An asparagine juts from a loop of the target, the murein DD-endopeptidase MepS/murein LD-carboxypeptidase from Eubacteriales, and the starting nanobody meets it with both framework and CDR3. All structures here are modelled, and every verdict on binding is a prediction drawn from the modelled interface, not a measurement.

Target: MWGAEGPNSFDCSGFTQYVFKKSVGVSIPRVSRDQSKFGQSVSRSNLQKGDLIFFDTDGSNNGYVSHVGIYMGGNQFIHASSSGKKVIISNMSSYYNSAFVNARRVL

Starting nanobody: DVQLQESGGGLVQAGGSLRLSCAASGSISSLFLVGWWRQAPGKEREFVARINDAGDTFLADSVKGRFTISIDSAENTLALQMNRLKPEDTAVYYCFANDYGEYWGQGTQVTVSS

This is the structural model for those sequences.
């Protein structure tokens, strides 16, 4: 699924860390909550391809970041599944709009 | 640590309006995420509204179109404007902040009479 040195089973923040290091040589924090405070703040309306996008997937609505992906444009983002066994593209529609916490621009 | 203090609660007739305010010990606009939760007697605390550090707002379905959340940077306060209040909105309203921890105010009572 990923390159030879990539993880066989990554959480979402490990996937984003790997991609940024391998693709553009940028180190970002290991943990999704720390990633959510790293870089420049970006509002939902200003999302651009490559922005990190953060979610609260436990339904608490308290802003606890539990998931992260990379915005791809077109209201879509790429992320590692909760099991870490698949990289998938998801739409920002229904569920993920309600789970959205914030976004960050590193590049 | 962040300290939060609510004000603006009270008794109001159904259909009326109230504006809640929350003051923070530091700059409220620099906090990662701030918001409002409420707890009615005998019920669990429930989400009402939140706003993040980029200004994106989110409201519970039960209050959409009636409540507005905002930050007043000049006054350094978080506000909840509550319009078209219903008896079901009766609860203690808590200011909430998330910034490397969860921080809660003491709560302010809102009572909506029918």
């Amino acid at each position: 699924m990923w390159g030879a040195e990539g993880p066989n089973s990554f959480d979402c923040s490990g996937f984003t860390q790997y991609v940024f290091k391998k693709s553009v040589g940028v180190s970002i924090p290991r943990v999704s909550r720390d990633q959510s405070k790293f870089g420049q703040s970006v509002s939902r309306s200003n999302l651009q391809k490559g922005d990190l996008i953060f979610f609260d997937t436990d339904g608490s609505n308290n802003g606890y970041v539990s998931h992260v992906g990379i915005y791809m444009g077109g209201n879509q983002f790429i992320h590692a599944s909760s099991s870490g066994k698949k990289v998938i593209i998801s739409n920002m529609s229904s569920y993920y709009n309600s789970a959205f916490v914030n976004a960050r621009r590193v590049l | 640590d962040v300290q939060l203090q609510e004000s603006g609660g009270g008794l109001v007739q159904a259909g009326g309006s109230l504006r809640l305010s929350c003051a923070a010990s530091g700059s409220i606009s620099s906090l990662f995420l701030v918001g409002w939760w409420r707890q009615a007697p005998g019920k669990e605390r429930e989400f009402v509204a939140r706003i993040n550090d980029a200004g994106d707002t989110f409201l519970a379905d039960s209050v959409k179109g009636r409540f507005t959340i905002s930050i007043d940077s000049a006054e350094n306060t978080l506000a909840l404007q509550m319009n078209r209040l219903k008896p079901e909105d009766t609860a203690v309203y808590y200011c909430f902040a998330n910034d490397y921890g969860e921080y809660w105010g003491q709560g302010t009572q809102v009572t909506v009479s029918s």

Numbering runs sequentially along each chain, not by an antibody scheme. Every edit is to the binder, and each mutant is compared with the reference, the best design so far.

Q: CDR2's Phe58 rests against target Phe100. Is isoleucine in place of Phe58 an upgrade?

A: Yes, a predicted upgrade, and Ile58 enters the reference. It only grazes target Asn97, Ser98 and Phe100, so a smaller hydrophobic group may fit this edge more comfortably.

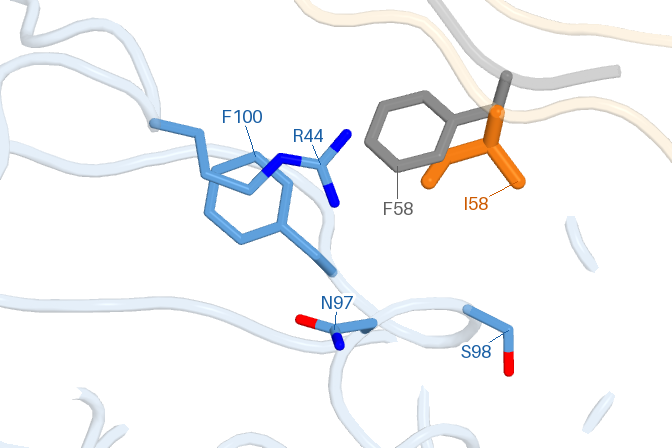
Isoleucine in place of Phe58 near target Asn97, Ser98 and Phe100, with the old side chain gray, the new orange and target residues blue. In every panel, a dashed line is a polar contact in that particular model; only those that persist from model to model count as bonds in the text.

Q: CDR1's Leu33 leans on target Gly63. Would glycine in place of Leu33 be a gain or a loss?

A: A computed gain, and Gly33 is carried forward. It merely brushes target Asn62 and Gly63, but binder Arg50 now reaches Gly63 and binder Tyr100 hydrogen-bonds to target Asp34. Although some other contacts fade, removing the side chain may let the target loop settle closer.

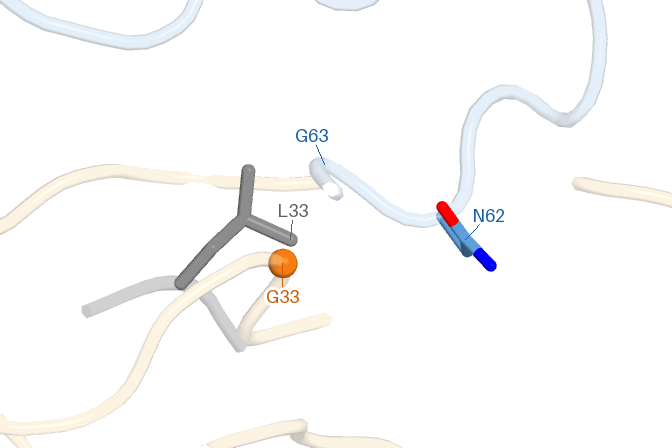
Glycine in place of Leu33, by target Asn62 and Gly63.

Q: CDR1's Phe32 contacts target Ser36, Lys37, Val65 and Val101, and CDR3's Asp99 forms a salt bridge with that lysine. Which direction does binding move with tyrosine in place of Phe32 and glycine in place of Asp99?

A: Sharply downward, by prediction. Tyr32 hydrogen-bonds to the target's Val65 backbone but leaves Ser36, while Gly99 holds Lys37 only through its own backbone. The added hydroxyl or the lost charge could be responsible.

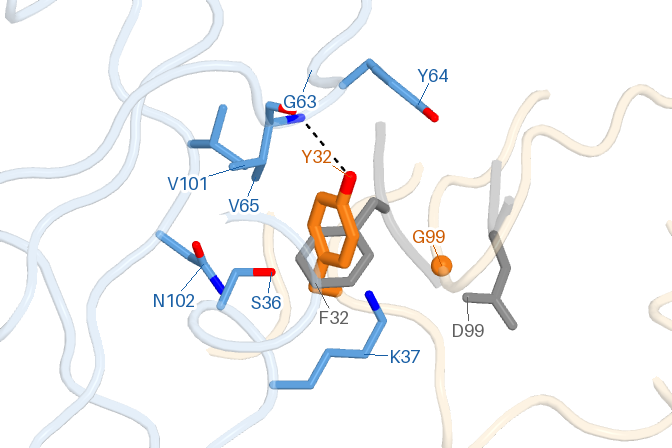
Tyrosine in place of Phe32 and glycine in place of Asp99, near target Ser36, Lys37 and Val65.

Q: Binder Gly33 skims target Asn62 and Gly63, while CDR3's Tyr100 lies on target Arg33 and hydrogen-bonds to Asp34. Any binding penalty from aspartate in place of Gly33 and arginine in place of Tyr100?

A: Yes, a heavy predicted penalty, with no reliable pose. Aspartate might crowd the loop, or arginine might repel target Arg33; the pair cannot tell us which.

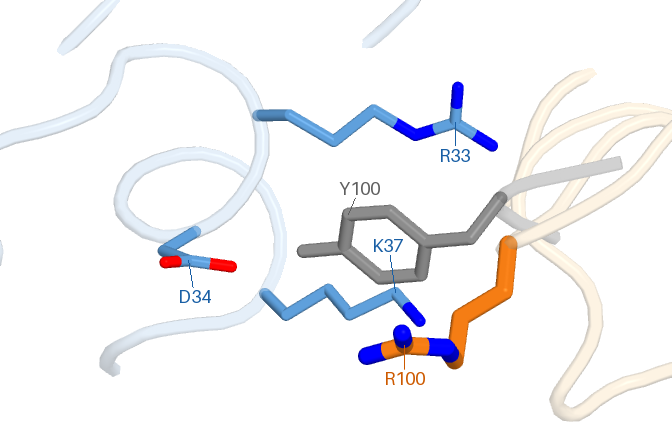
Arginine in place of Tyr100, overlaid on the earlier pose by target Arg33, Asp34 and Lys37.

Q: CDR2's Thr57 has no lasting contact with the target. Can I order leucine in place of Thr57 without worrying about losing binding?

A: No, binding is expected to drop steeply. Leu57 just reaches target Arg44, and binder Asn98 loses its bond to the target's Asn62 backbone. These small shifts do not explain so large a fall.

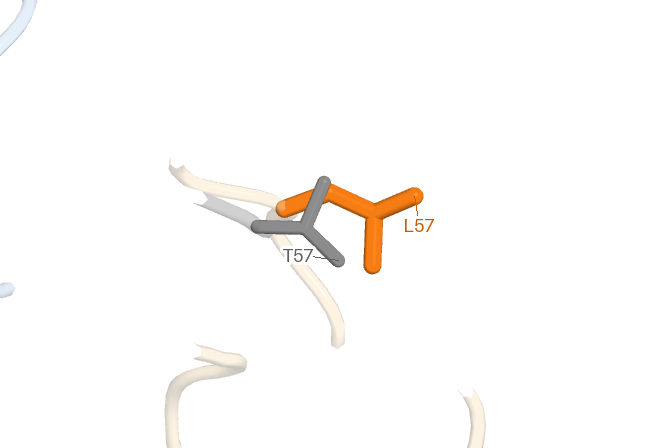
Leucine in place of Thr57, with no target residue near enough to draw.

Q: Binder Ile58 now sits against target Ser98. Is serine in place of Ile58 something I'd regret ordering?

A: Probably; predicted binding gets far worse. The nanobody adopts a different pose, with Ser58 bonding to the backbone of target Gly59. Since isoleucine also beats phenylalanine, this position seems to suit moderate hydrophobic bulk.

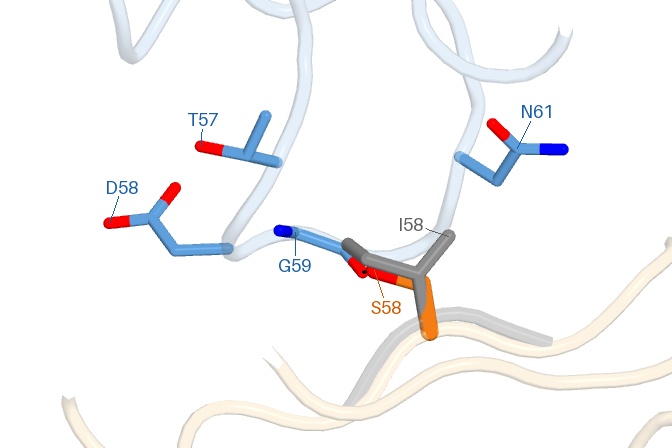
Serine in place of Ile58, in the new pose near target Asp58, Gly59 and Asn61.

Q: Binder Tyr100 engages target Arg33 and Asp34. Is aspartate in place of Tyr100 an upgrade?

A: No, a predicted downgrade. Asp100 finds no stable partner, and binder Asp99 loses its salt bridge to target Lys37. In this setting, the short side chain apparently cannot replace the ring's contacts.

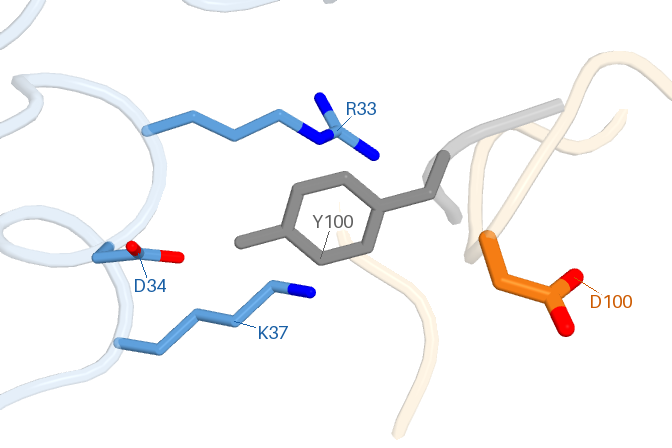
Aspartate in place of Tyr100, near target Arg33, Asp34 and Lys37.

Q: With binder Tyr100 still on target Arg33 and bonded to Asp34, would phenylalanine in place of Tyr100 be a gain or a loss?

A: A large computed loss, leaving the pose uncertain. Only the hydroxyl is gone, which suggests that a ring here depends on its hydrogen bond.

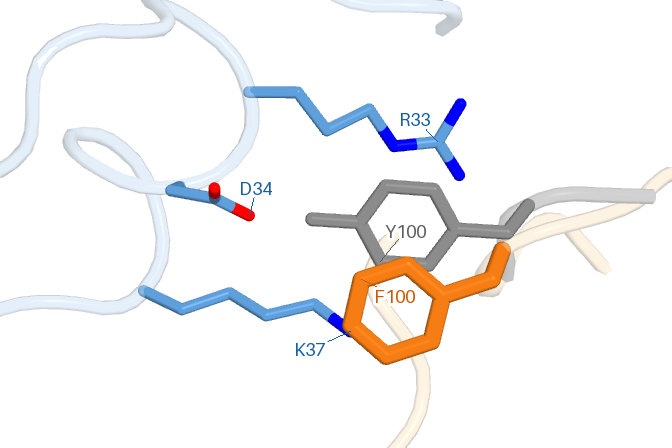
Phenylalanine in place of Tyr100, overlaid on the earlier pose by target Arg33, Asp34 and Lys37.

Q: CDR2's Asp56 nestles against target Ser43, Arg44 and Phe100, hydrogen-bonding to the Arg44 backbone. Which direction does binding move with glutamate in place of Asp56?

A: Far downward in the model, which finds no convincing pose. The charge is unchanged, so the extra methylene probably overshoots a closely spaced backbone bond.

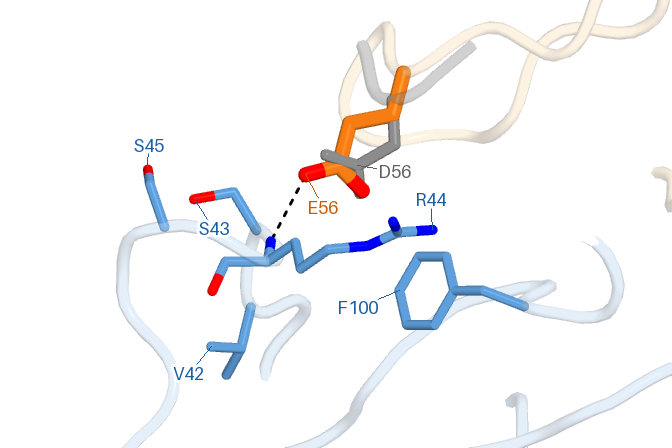
Glutamate in place of Asp56, by target Ser43, Arg44 and Phe100.

Q: CDR3's Asn98 hydrogen-bonds to target Arg33 and the Asn62 backbone, and binder Tyr100 meets target Arg33 and Asp34. Any binding penalty from lysine in place of Asn98 and aspartate in place of Tyr100?

A: None; it's a predicted bonus, and both edits join the reference. Lys98 lies along target Asn62 and Tyr64, Asp100 hydrogen-bonds to Tyr64, and binder Phe32 also reaches that ring, although binder Asp99 loses its salt bridge. Asp100 alone is unfavorable, so lysine makes the difference in this background, perhaps by organizing contacts around Tyr64. Lysine alone is untested.

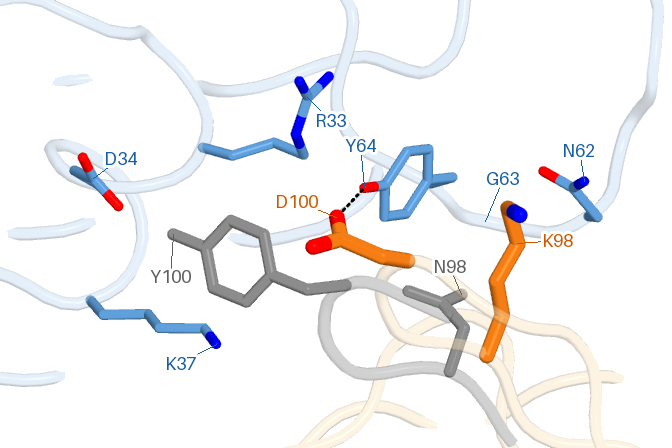
Lysine in place of Asn98 and aspartate in place of Tyr100, near target Arg33, Asn62 and Tyr64.

Q: Binder Gly33 grazes target Asn62 and Gly63, and binder Asp56 holds target Ser43, Arg44 and Phe100. Can I order glutamate in place of both Gly33 and Asp56 without worrying about losing binding?

A: No, predicted binding plunges and no dependable pose emerges. Glu56 alone has the same effect on the earlier reference, so this says little about Glu33.

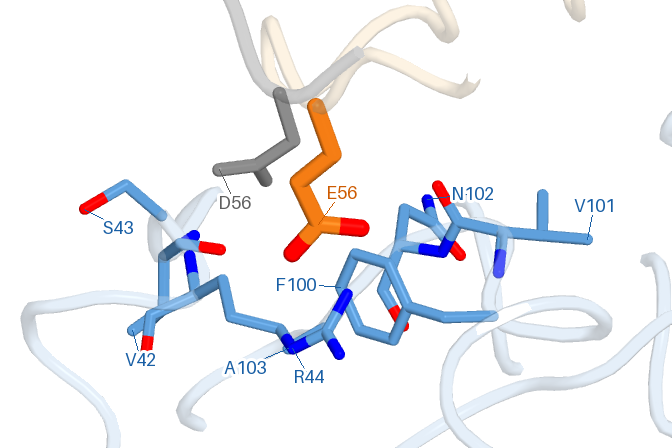
Glutamate in place of Asp56, overlaid on the earlier pose by target Ser43, Arg44 and Phe100.

Q: CDR3's Gly101 makes no consistent target contact. Is serine in place of Gly101 something I'd regret ordering?

A: Not really; computed binding is about unchanged, and the reference keeps glycine. Binder Lys98 slips off target Asn62, but Ser101 stays clear of the target, which probably explains the tolerance.

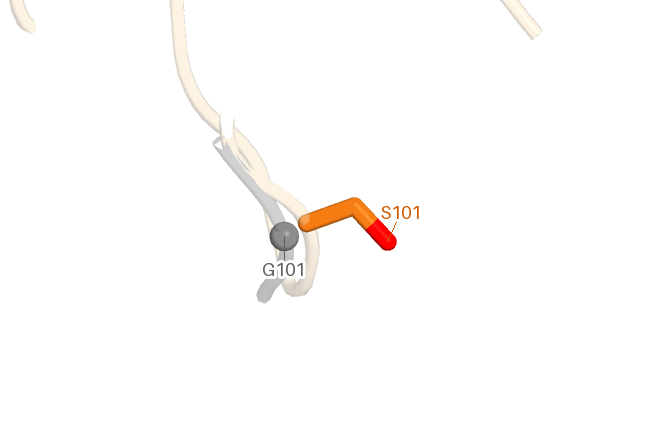
Serine in place of Gly101, with no target residue close enough to show.

Q: CDR2's Asn52 bonds to the target's Val101 backbone and touches Asn102, while Phe96, at the base of CDR3, presses on target Asn62. Is arginine in place of Asn52 with asparagine in place of Phe96 an upgrade?

A: No, a severe predicted downgrade, without a trustworthy pose. Arginine may be too long for the backbone bond, and asparagine gives up the ring's surface; either could matter.

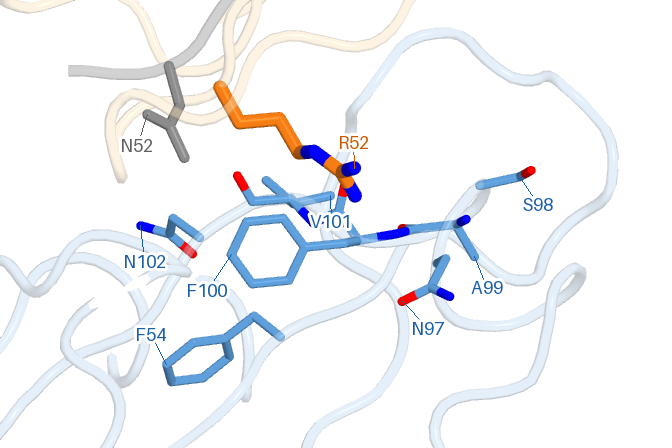
Arginine in place of Asn52, overlaid on the earlier pose by target Phe100, Val101 and Asn102.

Q: Binder Phe32 now spans target Arg33, Lys37, Tyr64 and Val65. Would isoleucine in place of Phe32 be a gain or a loss?

A: A loss, as modelled. Ile32 touches only target Lys37 and Asn102, and binder Asp100 releases target Tyr64. Branching close to the backbone may suit this spot poorly.

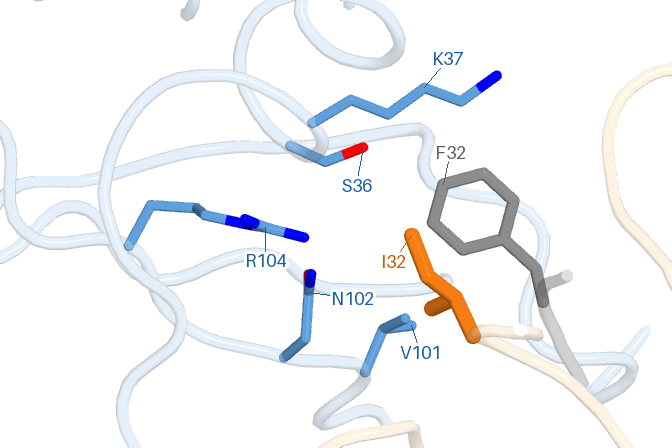
Isoleucine in place of Phe32, near target Lys37, Val101 and Asn102.

Q: Binder Phe96 rests on target Asn62. Which direction does binding move with tryptophan in place of Phe96?

A: Steeply downward, by prediction. Trp96 still meets Asn62, but binder Lys98 loses it, and binder Phe32 leaves target Arg33 and Tyr64. The larger ring may displace its neighbors.

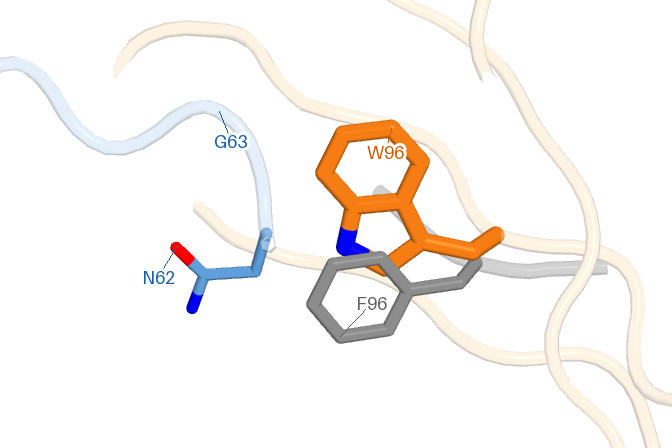
Tryptophan in place of Phe96, beside target Asn62 and Gly63.

Q: Any binding penalty from histidine in place of Phe96, the binder ring against target Asn62?

A: Yes, a predicted penalty. His96 keeps that contact, but binder Phe32 again leaves target Arg33 and Tyr64, and framework Trp37 leaves target Asn61. Phenylalanine's size and nonpolar face both seem to count.

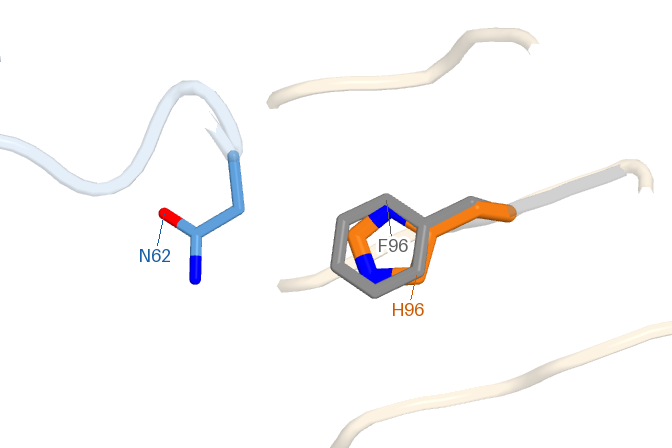
Histidine in place of Phe96, beside target Asn62.

Q: Binder Asn52 engages target Val101 and Asn102, and binder Lys98 lines target Asn62 and Tyr64. Can I order methionine in place of Asn52 and isoleucine in place of Lys98 without worrying about losing binding?

A: No, binding is expected to fall a long way, and the pose is unresolved. Methionine lacks asparagine's hydrogen-bonding amide and isoleucine lacks lysine's reach and charge, but their effects cannot be separated.

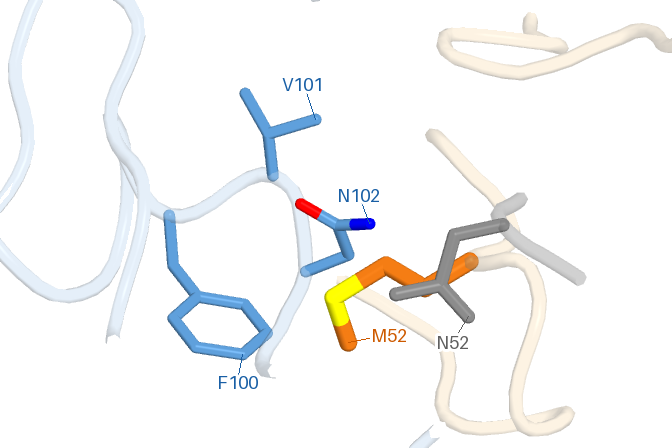
Methionine in place of Asn52, by target Phe100, Val101 and Asn102.

Q: Binder Phe32 contacts target Arg33, Lys37, Tyr64 and Val65, while binder Gly101 has no regular partner. Would I regret ordering leucine in place of Phe32 and serine in place of Gly101?

A: Not really; predicted binding is about level, so the reference stands. Leu32 shifts to target Val101 and Asn102, and Ser101 remains out of contact. As Ser101 alone is neutral, leucine appears to be a workable substitute for the ring.

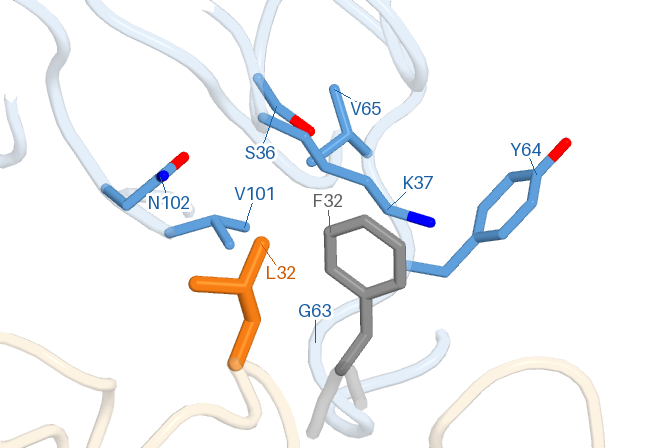
Leucine in place of Phe32, near target Tyr64, Val101 and Asn102.

The best design overall carries Gly33, Ile58, Lys98 and Asp100. It is predicted to bind far better than the start, with a confidently modelled interface.

Final nanobody: DVQLQESGGGLVQAGGSLRLSCAASGSISSLFGVGWWRQAPGKEREFVARINDAGDTILADSVKGRFTISIDSAENTLALQMNRLKPEDTAVYYCFAKDDGEYWGQGTQVTVSS

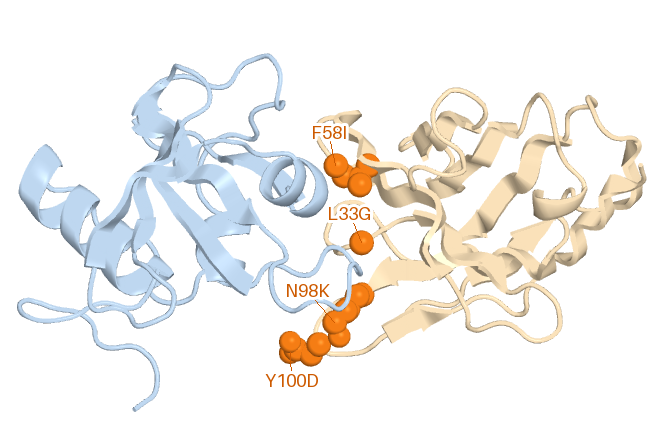
The final complex, with the target pale blue, the binder pale orange and side chains that differ from the start as orange spheres.

Around the target's Asn61 to Tyr64 loop, the predictions favor framework Trp37 and Phe47 as modelled supports, phenylalanine at binder position 96, glycine at 33, and Lys98 together with Asp100. Binder position 32 suits phenylalanine or, apparently, leucine. Across CDR2, they favor keeping the polar contacts: Arg50 and Asn52 to the target backbone between Ser98 and Val101, Asp53 to target Ser41 and Arg104, and the short Asp56 to the target's Arg44 backbone. Binder position 58 prefers isoleucine's moderate hydrophobic bulk.

In the binder, the predictions argue against glutamate at 56, leucine at 57, serine at 58, isoleucine at 32, tryptophan or histidine at 96, and phenylalanine or aspartate at 100 while position 98 remains asparagine.